Computed Edits to a 67-Residue Minibinder Against a DUF1798 Family Protein from Geomicrobium

The target is a DUF1798 family protein from Geomicrobium, and the sequence shown may be one domain of it. The binder is a minibinder of 67 residues. Both chains are numbered sequentially.

Target sequence: MVQQLRERSLQLLSDVERAKQYHRQKQEGQSFSFEGTILPFVNEVQERVEVWRGEALAFAEENAMNTLNAVQIEHTYENMYVIPTESFQAHVREKRYEERIQAIYYVMELLFDEMNEKSNAD
Starting binder sequence: DDLEVLIEFLSRLDGYEDDDDEVVDEAESFAEFLKSRGFSSDYGDLSKDELRRLFREFLLDIVKRSQ

Predicted starting complex, target first:
Amino acid sequence: MVQQLRERSLQLLSDVERAKQYHRQKQEGQSFSFEGTILPFVNEVQERVEVWRGEALAFAEENAMNTLNAVQIEHTYENMYVIPTESFQAHVREKRYEERIQAIYYVMELLFDEMNEKSNAD
Amino acid sequence: DDLEVLIEFLSRLDGYEDDDDEVVDEAESFAEFLKSRGFSSDYGDLSKDELRRLFREFLLDIVKRSQ
Repeated sequence: MVQQLRERSLQLLSDVERAKQYHRQKQEGQSFSFEGTILPFVNEVQERVEVWRGEALAFAEENAMNTLNAVQIEHTYENMYVIPTESFQAHVREKRYEERIQAIYYVMELLFDEMNEKSNAD
Repeated sequence: DDLEVLIEFLSRLDGYEDDDDEVVDEAESFAEFLKSRGFSSDYGDLSKDELRRLFREFLLDIVKRSQ
């Protein structure tokens, strides 16, 4: 469970970095095929975050976490729900886009810290 | 009202610090999308999961139209 959640979380962080690269490329004038690039990427990330959400919520429940809770996990899920698609829009609120990413990083850091604590206690 | 439901949903997605007119503009655009999909009223009857799914479709529609 902990090892699997760690791998899921690392994959989602990689997805965020890929989304940021697409966004930069879009801002630089790159065109992307909707059917060949945009939709497959958006669907893959959304499928991965659905799995992550269930595992993260279960982990938080089992561990009675004081520093990471269900609300923070749901907010991360919602930001991961939006970021892949927003990355391909020419006109996004850039401050909001970056804030979503920073919020994802923050919760992931809390989650990694808790997973590391449980690994040490085991 | 129905538009207030969408404003609250979108304000939550935006981190609850934002009460500017851009959220209202986004809510109006989302409402027009929902109307085009047969949801002309009663947005308060939609679950949060349903709103999230429809919002995803709304964003994808924007991206597709911008190709």

Structures and binding outcomes alike are computed, not measured; whether any of these designs binds in reality is unknown.

The site on the target combines two kinds of surface. One is nonpolar, formed by Phe34, Ile38, Leu39, Val42, Tyr81, Val82, Thr85 and Phe88. The other is charged, with Arg93, Arg96 and Arg100 on one side and Glu78 nearby. In the starting design, binder helix 1 and the loop after it place Asp14, Asp18 and Asp20 against the target arginines, joined by Glu22 from helix 2. Binder Arg12 and Arg52 pair with target Glu78. Binder helix 3 lays Leu59, Leu60 and Val63 over the nonpolar surface. Each mutant below is compared with the current lead, the best design up to that point.

The first mutant carries L13M and L60E. Leu13, in helix 1, rests on target Glu78 and makes a backbone hydrogen bond to Arg100; Leu60, in helix 3, sits among Phe34, Leu39, Val42 and Thr85. Affinity annotation (L13M, L60E): a large predicted decline from the current lead. The modelled complex no longer settles into a reliable pose, so no new contacts can be read. A charged glutamate in a nonpolar patch is a plausible cause, but the two edits are not separated. The starting design stays the lead.

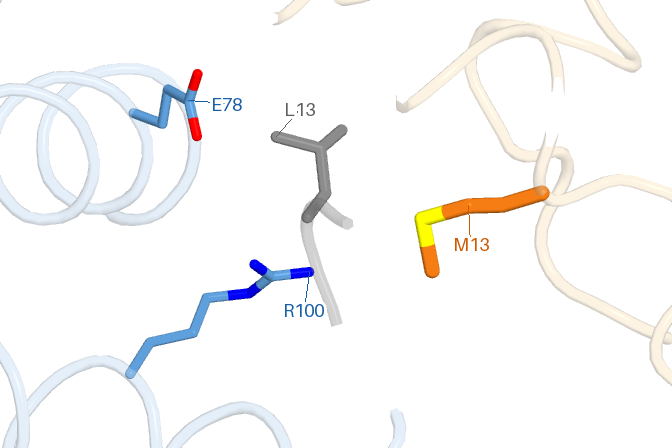
Close-up of L13M laid onto the earlier design's pose, with the old side chain gray, the new one orange, and target residues Glu78 and Arg100 blue. Here and below, any dashes link polar atoms that lie close in one sampled model; some don't hold up in repeat predictions, and the text doesn't count them.

The second mutant carries D14N and R56L. Asp14, in helix 1, forms salt bridges with target Arg93, Arg96 and Arg100 and a backbone hydrogen bond to Arg96; Arg56, in helix 3, lies against Tyr81. The D14N, R56L variant shows better predicted binding. Asn14 keeps its contact with Arg96 and hydrogen-bonds to Arg100, while Leu56 reaches both Val42 and Tyr81. Leucine probably suits those nonpolar neighbors better than arginine does, though the pair is not separated, and the contacts do not explain why losing the salt bridges of Asp14 is tolerated. Both edits are carried forward.

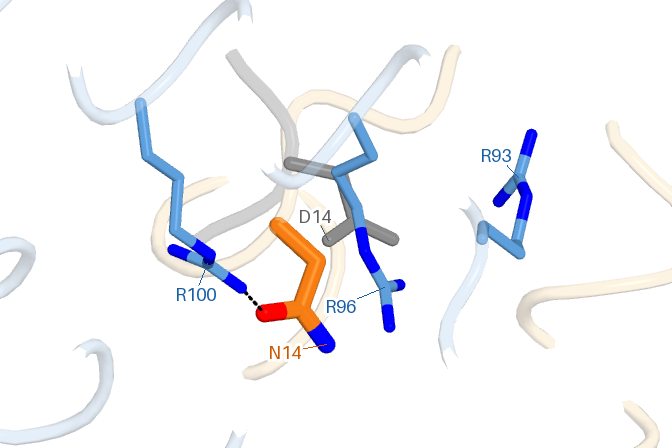
Close-up of D14N, with target residues Arg93, Arg96 and Arg100.

The third mutant carries E26K. Glu26, in helix 2, forms a salt bridge with target Arg96. The E26K change seems to hurt, by prediction. Lys26 has no steady partner on the target, and binder Tyr16 also loses its contact with Arg93. The likely reason is charge: a lysine facing an arginine-rich surface gives up an attraction and may add repulsion. Glu26 is kept.

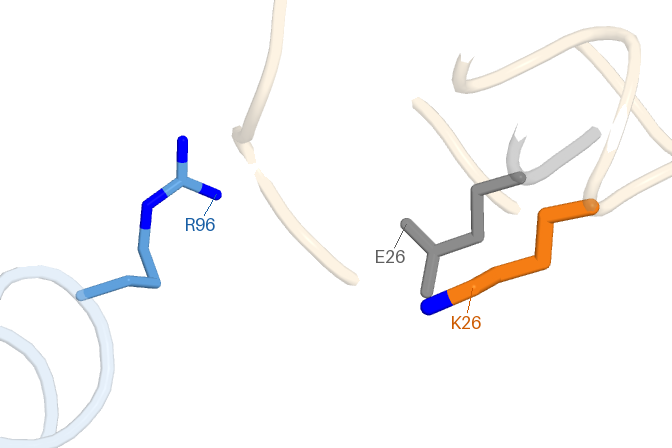
Close-up of E26K, with target residue Arg96.

The fourth mutant carries L56I. Leu56, introduced with the second mutant, touches target Val42 and Tyr81. The binder with L56I should, by prediction, bind the target more avidly than the current lead. Ile56 keeps Tyr81, gives up Val42, and gains Val82 and Thr85. The two side chains are equal in size and both nonpolar, so the gain probably comes from the different shape of isoleucine. L56I is carried forward.

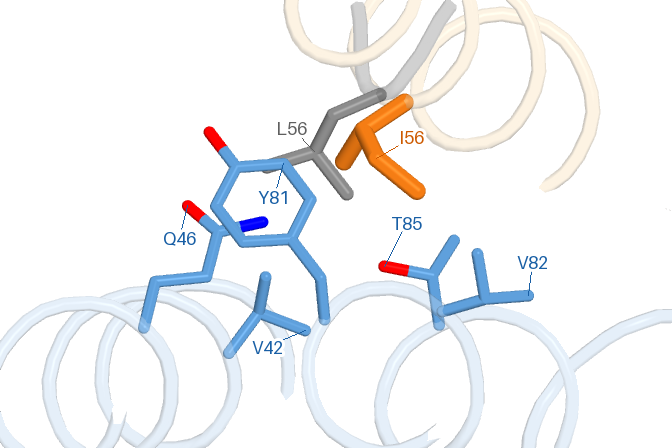
Close-up of L56I, with target residues Val42, Gln46, Tyr81, Val82 and Thr85.

The fifth mutant carries Y16D and K64R. Tyr16, in the loop after helix 1, lies against target Arg93; Lys64, in helix 3, lies against Phe34. Affinity annotation (Y16D, K64R): a predicted decline from the current lead. Asp16 has only a marginal contact with Arg93, whereas Arg64 keeps Phe34. Backbone hydrogen bonds from binder Leu13 and Asn14 to Arg96 are also lost. The shorter aspartate may simply offer less surface to Arg93 than tyrosine, despite its favorable charge. Neither edit is kept.

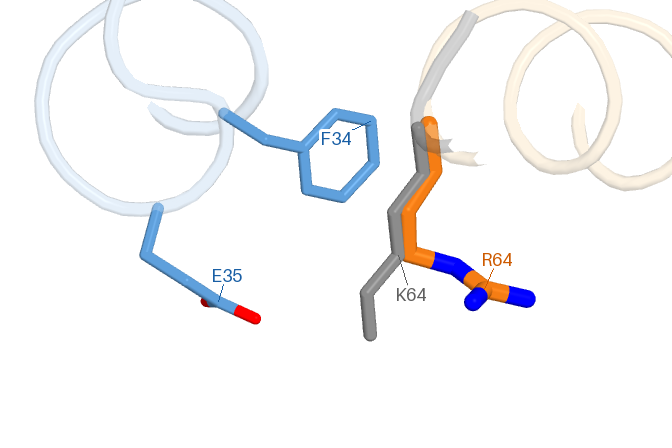
Close-up of K64R, with target residues Phe34 and Glu35.

The sixth mutant carries L59R. Leu59, in helix 3, touches target Thr85 and Gln89. The L59R variant shows essentially unchanged predicted binding. Arg59 forms a salt bridge with Glu86 and a hydrogen bond to Gln89, but it loses Thr85 and comes near the like charge of Arg100. These gains and costs may roughly cancel. The lead keeps Leu59.

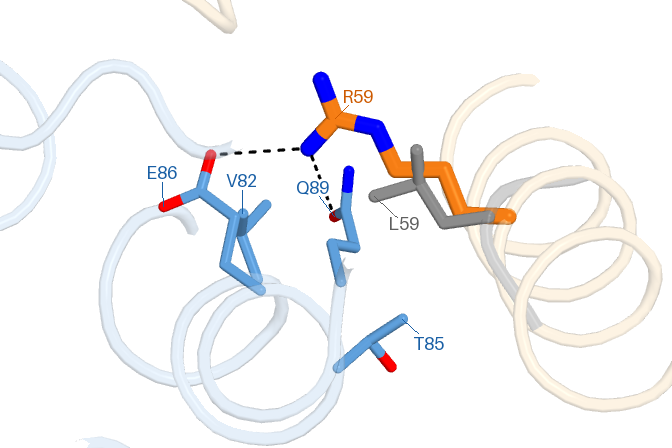
Close-up of L59R, with target residues Val82, Thr85, Glu86 and Gln89.

The seventh mutant carries R12N. Arg12, in helix 1, makes only a marginal contact with target Arg96 in the current lead. The R12N change seems to hurt in the prediction. Asn12 finds no steady contact, and the backbone hydrogen bonds of Leu13 to Arg96 and of Asn14 to Arg93 and Arg96 disappear. With so little contact at position 12 to begin with, the direct contacts do not explain the decline; the lost neighboring bonds may contribute. Arg12 stays.

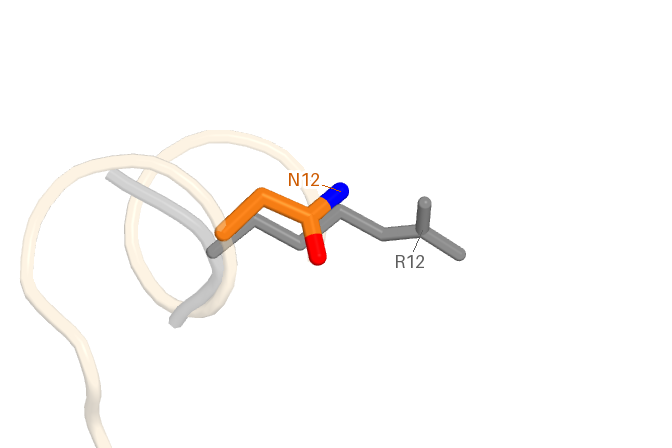
Close-up of R12N, where no target residue is close enough to be drawn.

The eighth mutant carries L13Y and L59N. Leu13 now touches target Val82 and makes backbone hydrogen bonds to Arg96 and Arg100; Leu59 touches Thr85 and Gln89. The binder with L13Y and L59N is expected to bind the target far less avidly than the current lead. Tyr13 still meets Val82 and adds Glu78, but its backbone bond to Arg96 is gone; Asn59 hydrogen-bonds to Gln89 and loses Thr85. The bulkier tyrosine may be hard to accommodate, though the pair leaves the cause unresolved. Both leucines stay.

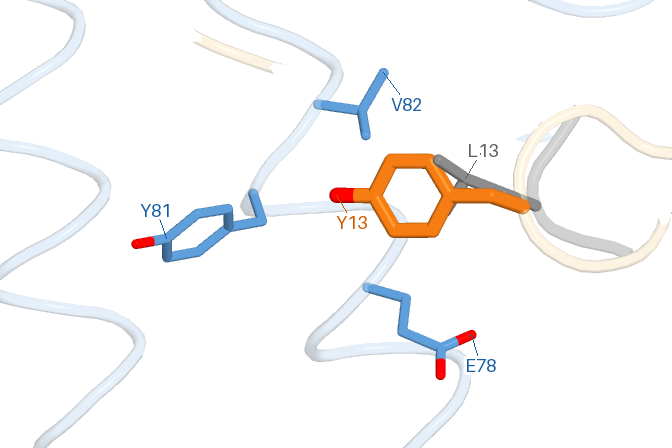
Close-up of L13Y, with target residues Glu78, Tyr81 and Val82.

The ninth mutant carries R52Q. Arg52, in helix 3, forms a salt bridge with target Glu78 and lies against Tyr77 and Tyr81, despite the like charge of target Arg53 nearby. Affinity annotation (R52Q): a predicted decline from the current lead. Gln52 keeps only Tyr81. Glutamine is polar but uncharged, so it cannot replace the salt bridge, which is the likely reason. Arg52 stays.

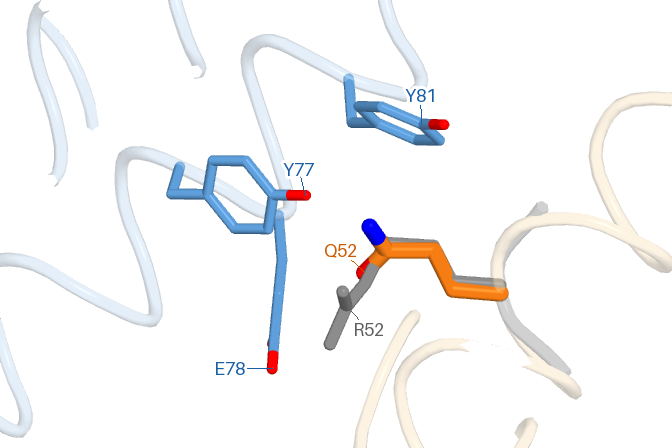
Close-up of R52Q, with target residues Tyr77, Glu78 and Tyr81.

The tenth mutant carries L13E alone, at the position that touches target Val82 and bonds through its backbone to Arg96 and Arg100. The L13E variant shows much poorer predicted binding. Glu13 makes only marginal contacts with Glu78, Asn79, Val82 and Arg100, and Asn14 loses its backbone bonds to Arg93 and Arg96. New contacts elsewhere, including a salt bridge from binder Asp18 to Arg93, do not compensate. A negative charge close to Glu78 and Val82 is a likely fault. Leu13 stays.

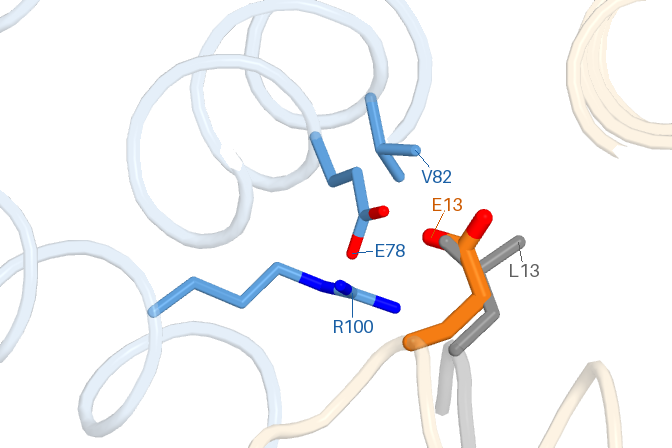
Close-up of L13E, with target residues Glu78, Val82 and Arg100.

The eleventh mutant carries R52F and R53M. Arg52 holds its salt bridge with target Glu78 and its tyrosine contacts; binder Arg53 only grazes Tyr81. The R52F, R53M change seems to hurt badly, by prediction. No dependable pose emerges, so the new contacts are unknown. Phenylalanine cannot pair with Glu78, which may matter, but the effect of R53M is not isolated. Both arginines stay.

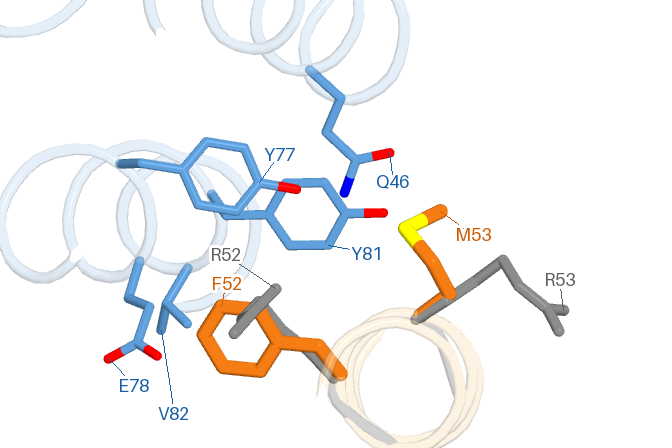
Close-up of R52F and R53M laid onto the earlier design's pose, with target residues Gln46, Tyr77, Glu78, Tyr81 and Val82.

The twelfth mutant carries R52V and R53Q, at the same two positions and from the same starting contacts. The binder with R52V and R53Q should, by prediction, bind the target less avidly than the current lead. Val52 still touches Glu78 and Tyr81 but has no charge to pair with Glu78, the likely reason for the loss. Gln53 makes marginal contacts with Gln46 and Tyr81, and Ile56 and Leu59 each lose a contact. Neither edit is kept.

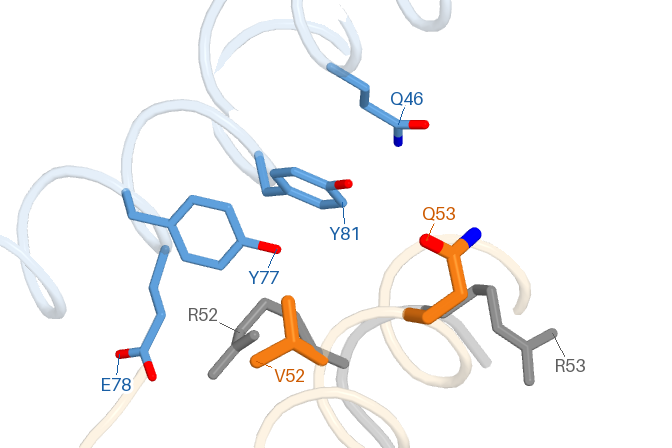
Close-up of R52V and R53Q, with target residues Gln46, Tyr77, Glu78 and Tyr81.

The thirteenth mutant carries K64R alone. Lys64 lies against target Phe34. Affinity annotation (K64R): no predicted departure from the current lead. Arg64 makes the same contact, and the positive charge is preserved, which probably explains the neutrality. It also suggests that Y16D accounts for most of the decline in the fifth mutant. Lys64 stays.

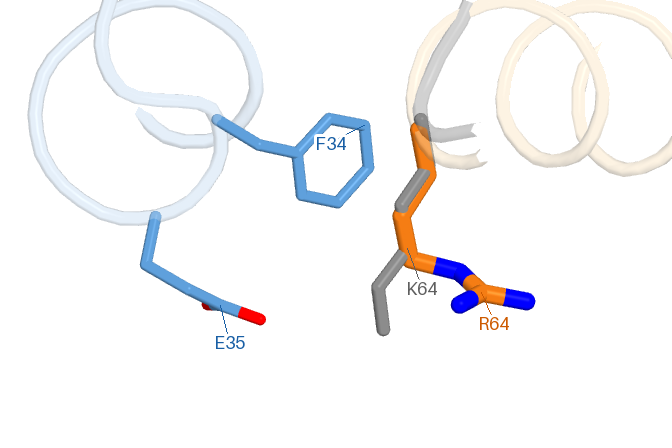
Close-up of K64R tested alone, with target residues Phe34 and Glu35.

The fourteenth mutant carries L60F and V63A. Leu60 sits among target Phe34, Leu39, Val42 and Thr85; Val63 touches Phe34, Ile38, Phe88 and Gln89. The L60F, V63A variant shows much poorer predicted binding. The model gives no trustworthy pose. Phenylalanine may be too large at position 60 and alanine too small at position 63, but the two effects cannot be told apart. Both original residues stay.

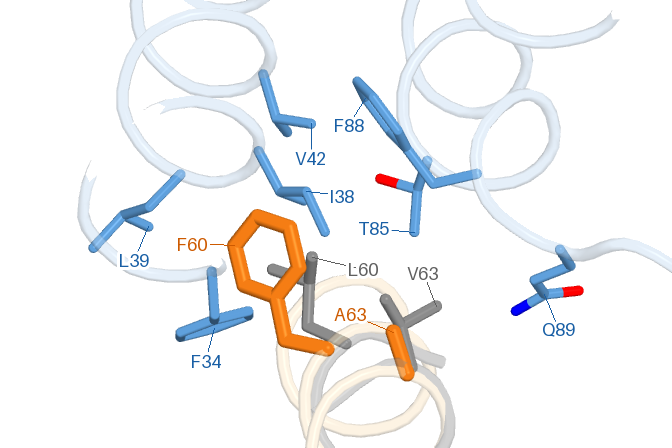
Close-up of L60F and V63A, with target residues Phe34, Ile38, Leu39, Val42, Thr85, Phe88 and Gln89.

The fifteenth mutant carries G15F and L60W. Gly15, in the loop after helix 1, only grazes target Arg93 and Arg96; Leu60 keeps its nonpolar neighbors. The G15F, L60W change seems to hurt severely, by prediction. Again the pose is unreliable and no contacts can be read. Both edits add a large aromatic side chain, which may crowd the interface, and neither is isolated. Gly15 and Leu60 stay.

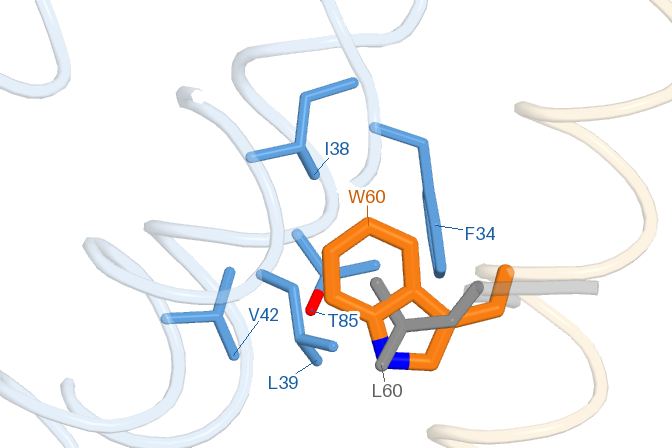
Close-up of L60W, with target residues Phe34, Ile38, Leu39, Val42 and Thr85.

The sixteenth mutant carries Y16L and V63I. Tyr16 lies against target Arg93; Val63 touches Phe34, Ile38, Phe88 and Gln89. The binder with Y16L and V63I should, by prediction, bind the target more avidly than the current lead. Leu16 keeps Arg93, and Ile63 keeps all its contacts except Ile38. Binder Glu26 gains a salt bridge with Arg93. The slightly larger isoleucine may cover the nonpolar surface better, but the edits are not separated. Both are carried forward.

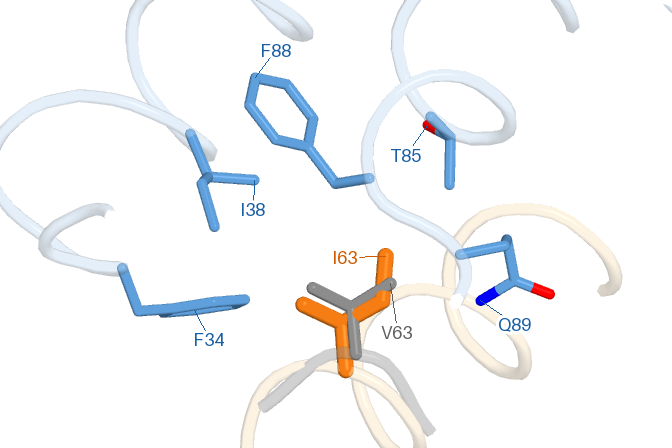
Close-up of V63I, with target residues Phe34, Ile38, Thr85, Phe88 and Gln89.

The seventeenth mutant carries V23T and I56L. Val23, in helix 2, only grazes target Arg93; Ile56 touches Tyr81, Val82 and Thr85. Affinity annotation (V23T, I56L): a large predicted decline from the current lead. Thr23 gains a hydrogen bond to Arg93, while Leu56 regains Val42 and loses Val82. Contacts from Leu13, Leu16 and Leu59 also drop out. The return to leucine agrees with the earlier preference for isoleucine, but the size of the loss is not explained by the contacts, and V23T is not isolated.

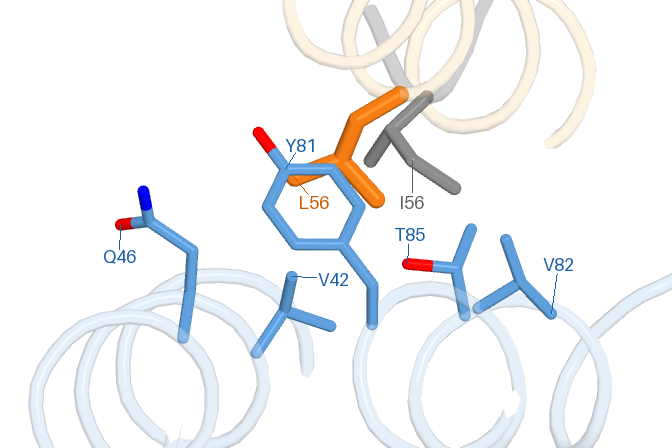
Close-up of I56L, with target residues Val42, Gln46, Tyr81, Val82 and Thr85.

The sixteenth mutant is therefore the best design overall. It differs from the starting design by D14N, Y16L, R56I and V63I, and its predicted binding is far better.

Final binder sequence: DDLEVLIEFLSRLNGLEDDDDEVVDEAESFAEFLKSRGFSSDYGDLSKDELRRLFIEFLLDIIKRSQ

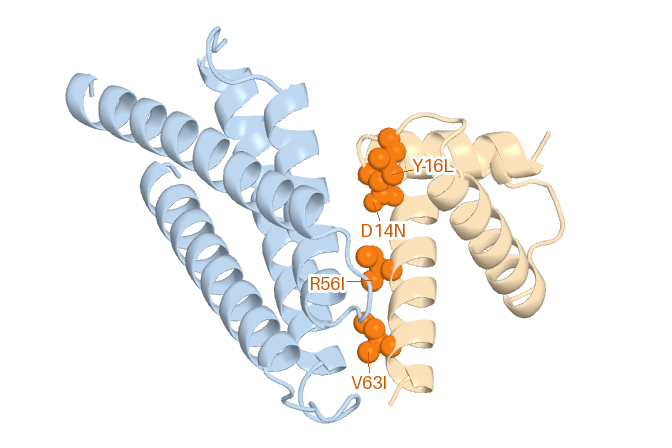
The whole final complex, with the target pale blue, the binder pale orange, and side chains that differ from the start shown as orange spheres.

The predictions favor a binder that matches both halves of this site. Against the nonpolar half, helix 3 needs aliphatic side chains of moderate size. Isoleucine at 56 is preferred over leucine, covering Tyr81, Val82 and Thr85. Leucine at 60 meets Phe34, Val42 and Thr85; glutamate, phenylalanine and tryptophan there all accompany large losses, though always beside a second edit. Isoleucine at 63 appears in the best design, while alanine appears in a failed pair. Position 59 is more forgiving, since arginine matches leucine.

Against the charged half, arginine at 52 pairs with target Glu78, and every replacement tried is predicted to be worse, although only glutamine is tested alone. Arginine at 12 is also worth keeping. Glutamate at 26 suits the target arginines, and lysine there is unfavorable. More negative charge is not always better, however: asparagine at 14 belongs to an improved pair, and aspartate at 16 probably costs affinity, while leucine at 16 is compatible with the best design. Leucine at 13 should be left alone, because glutamate by itself causes a large predicted loss, and methionine and tyrosine appear only in failed pairs. Position 64 accepts either lysine or arginine. The main things to avoid are charge in the nonpolar patch, oversized aromatics at 60, and the loss of the positive charge facing Glu78.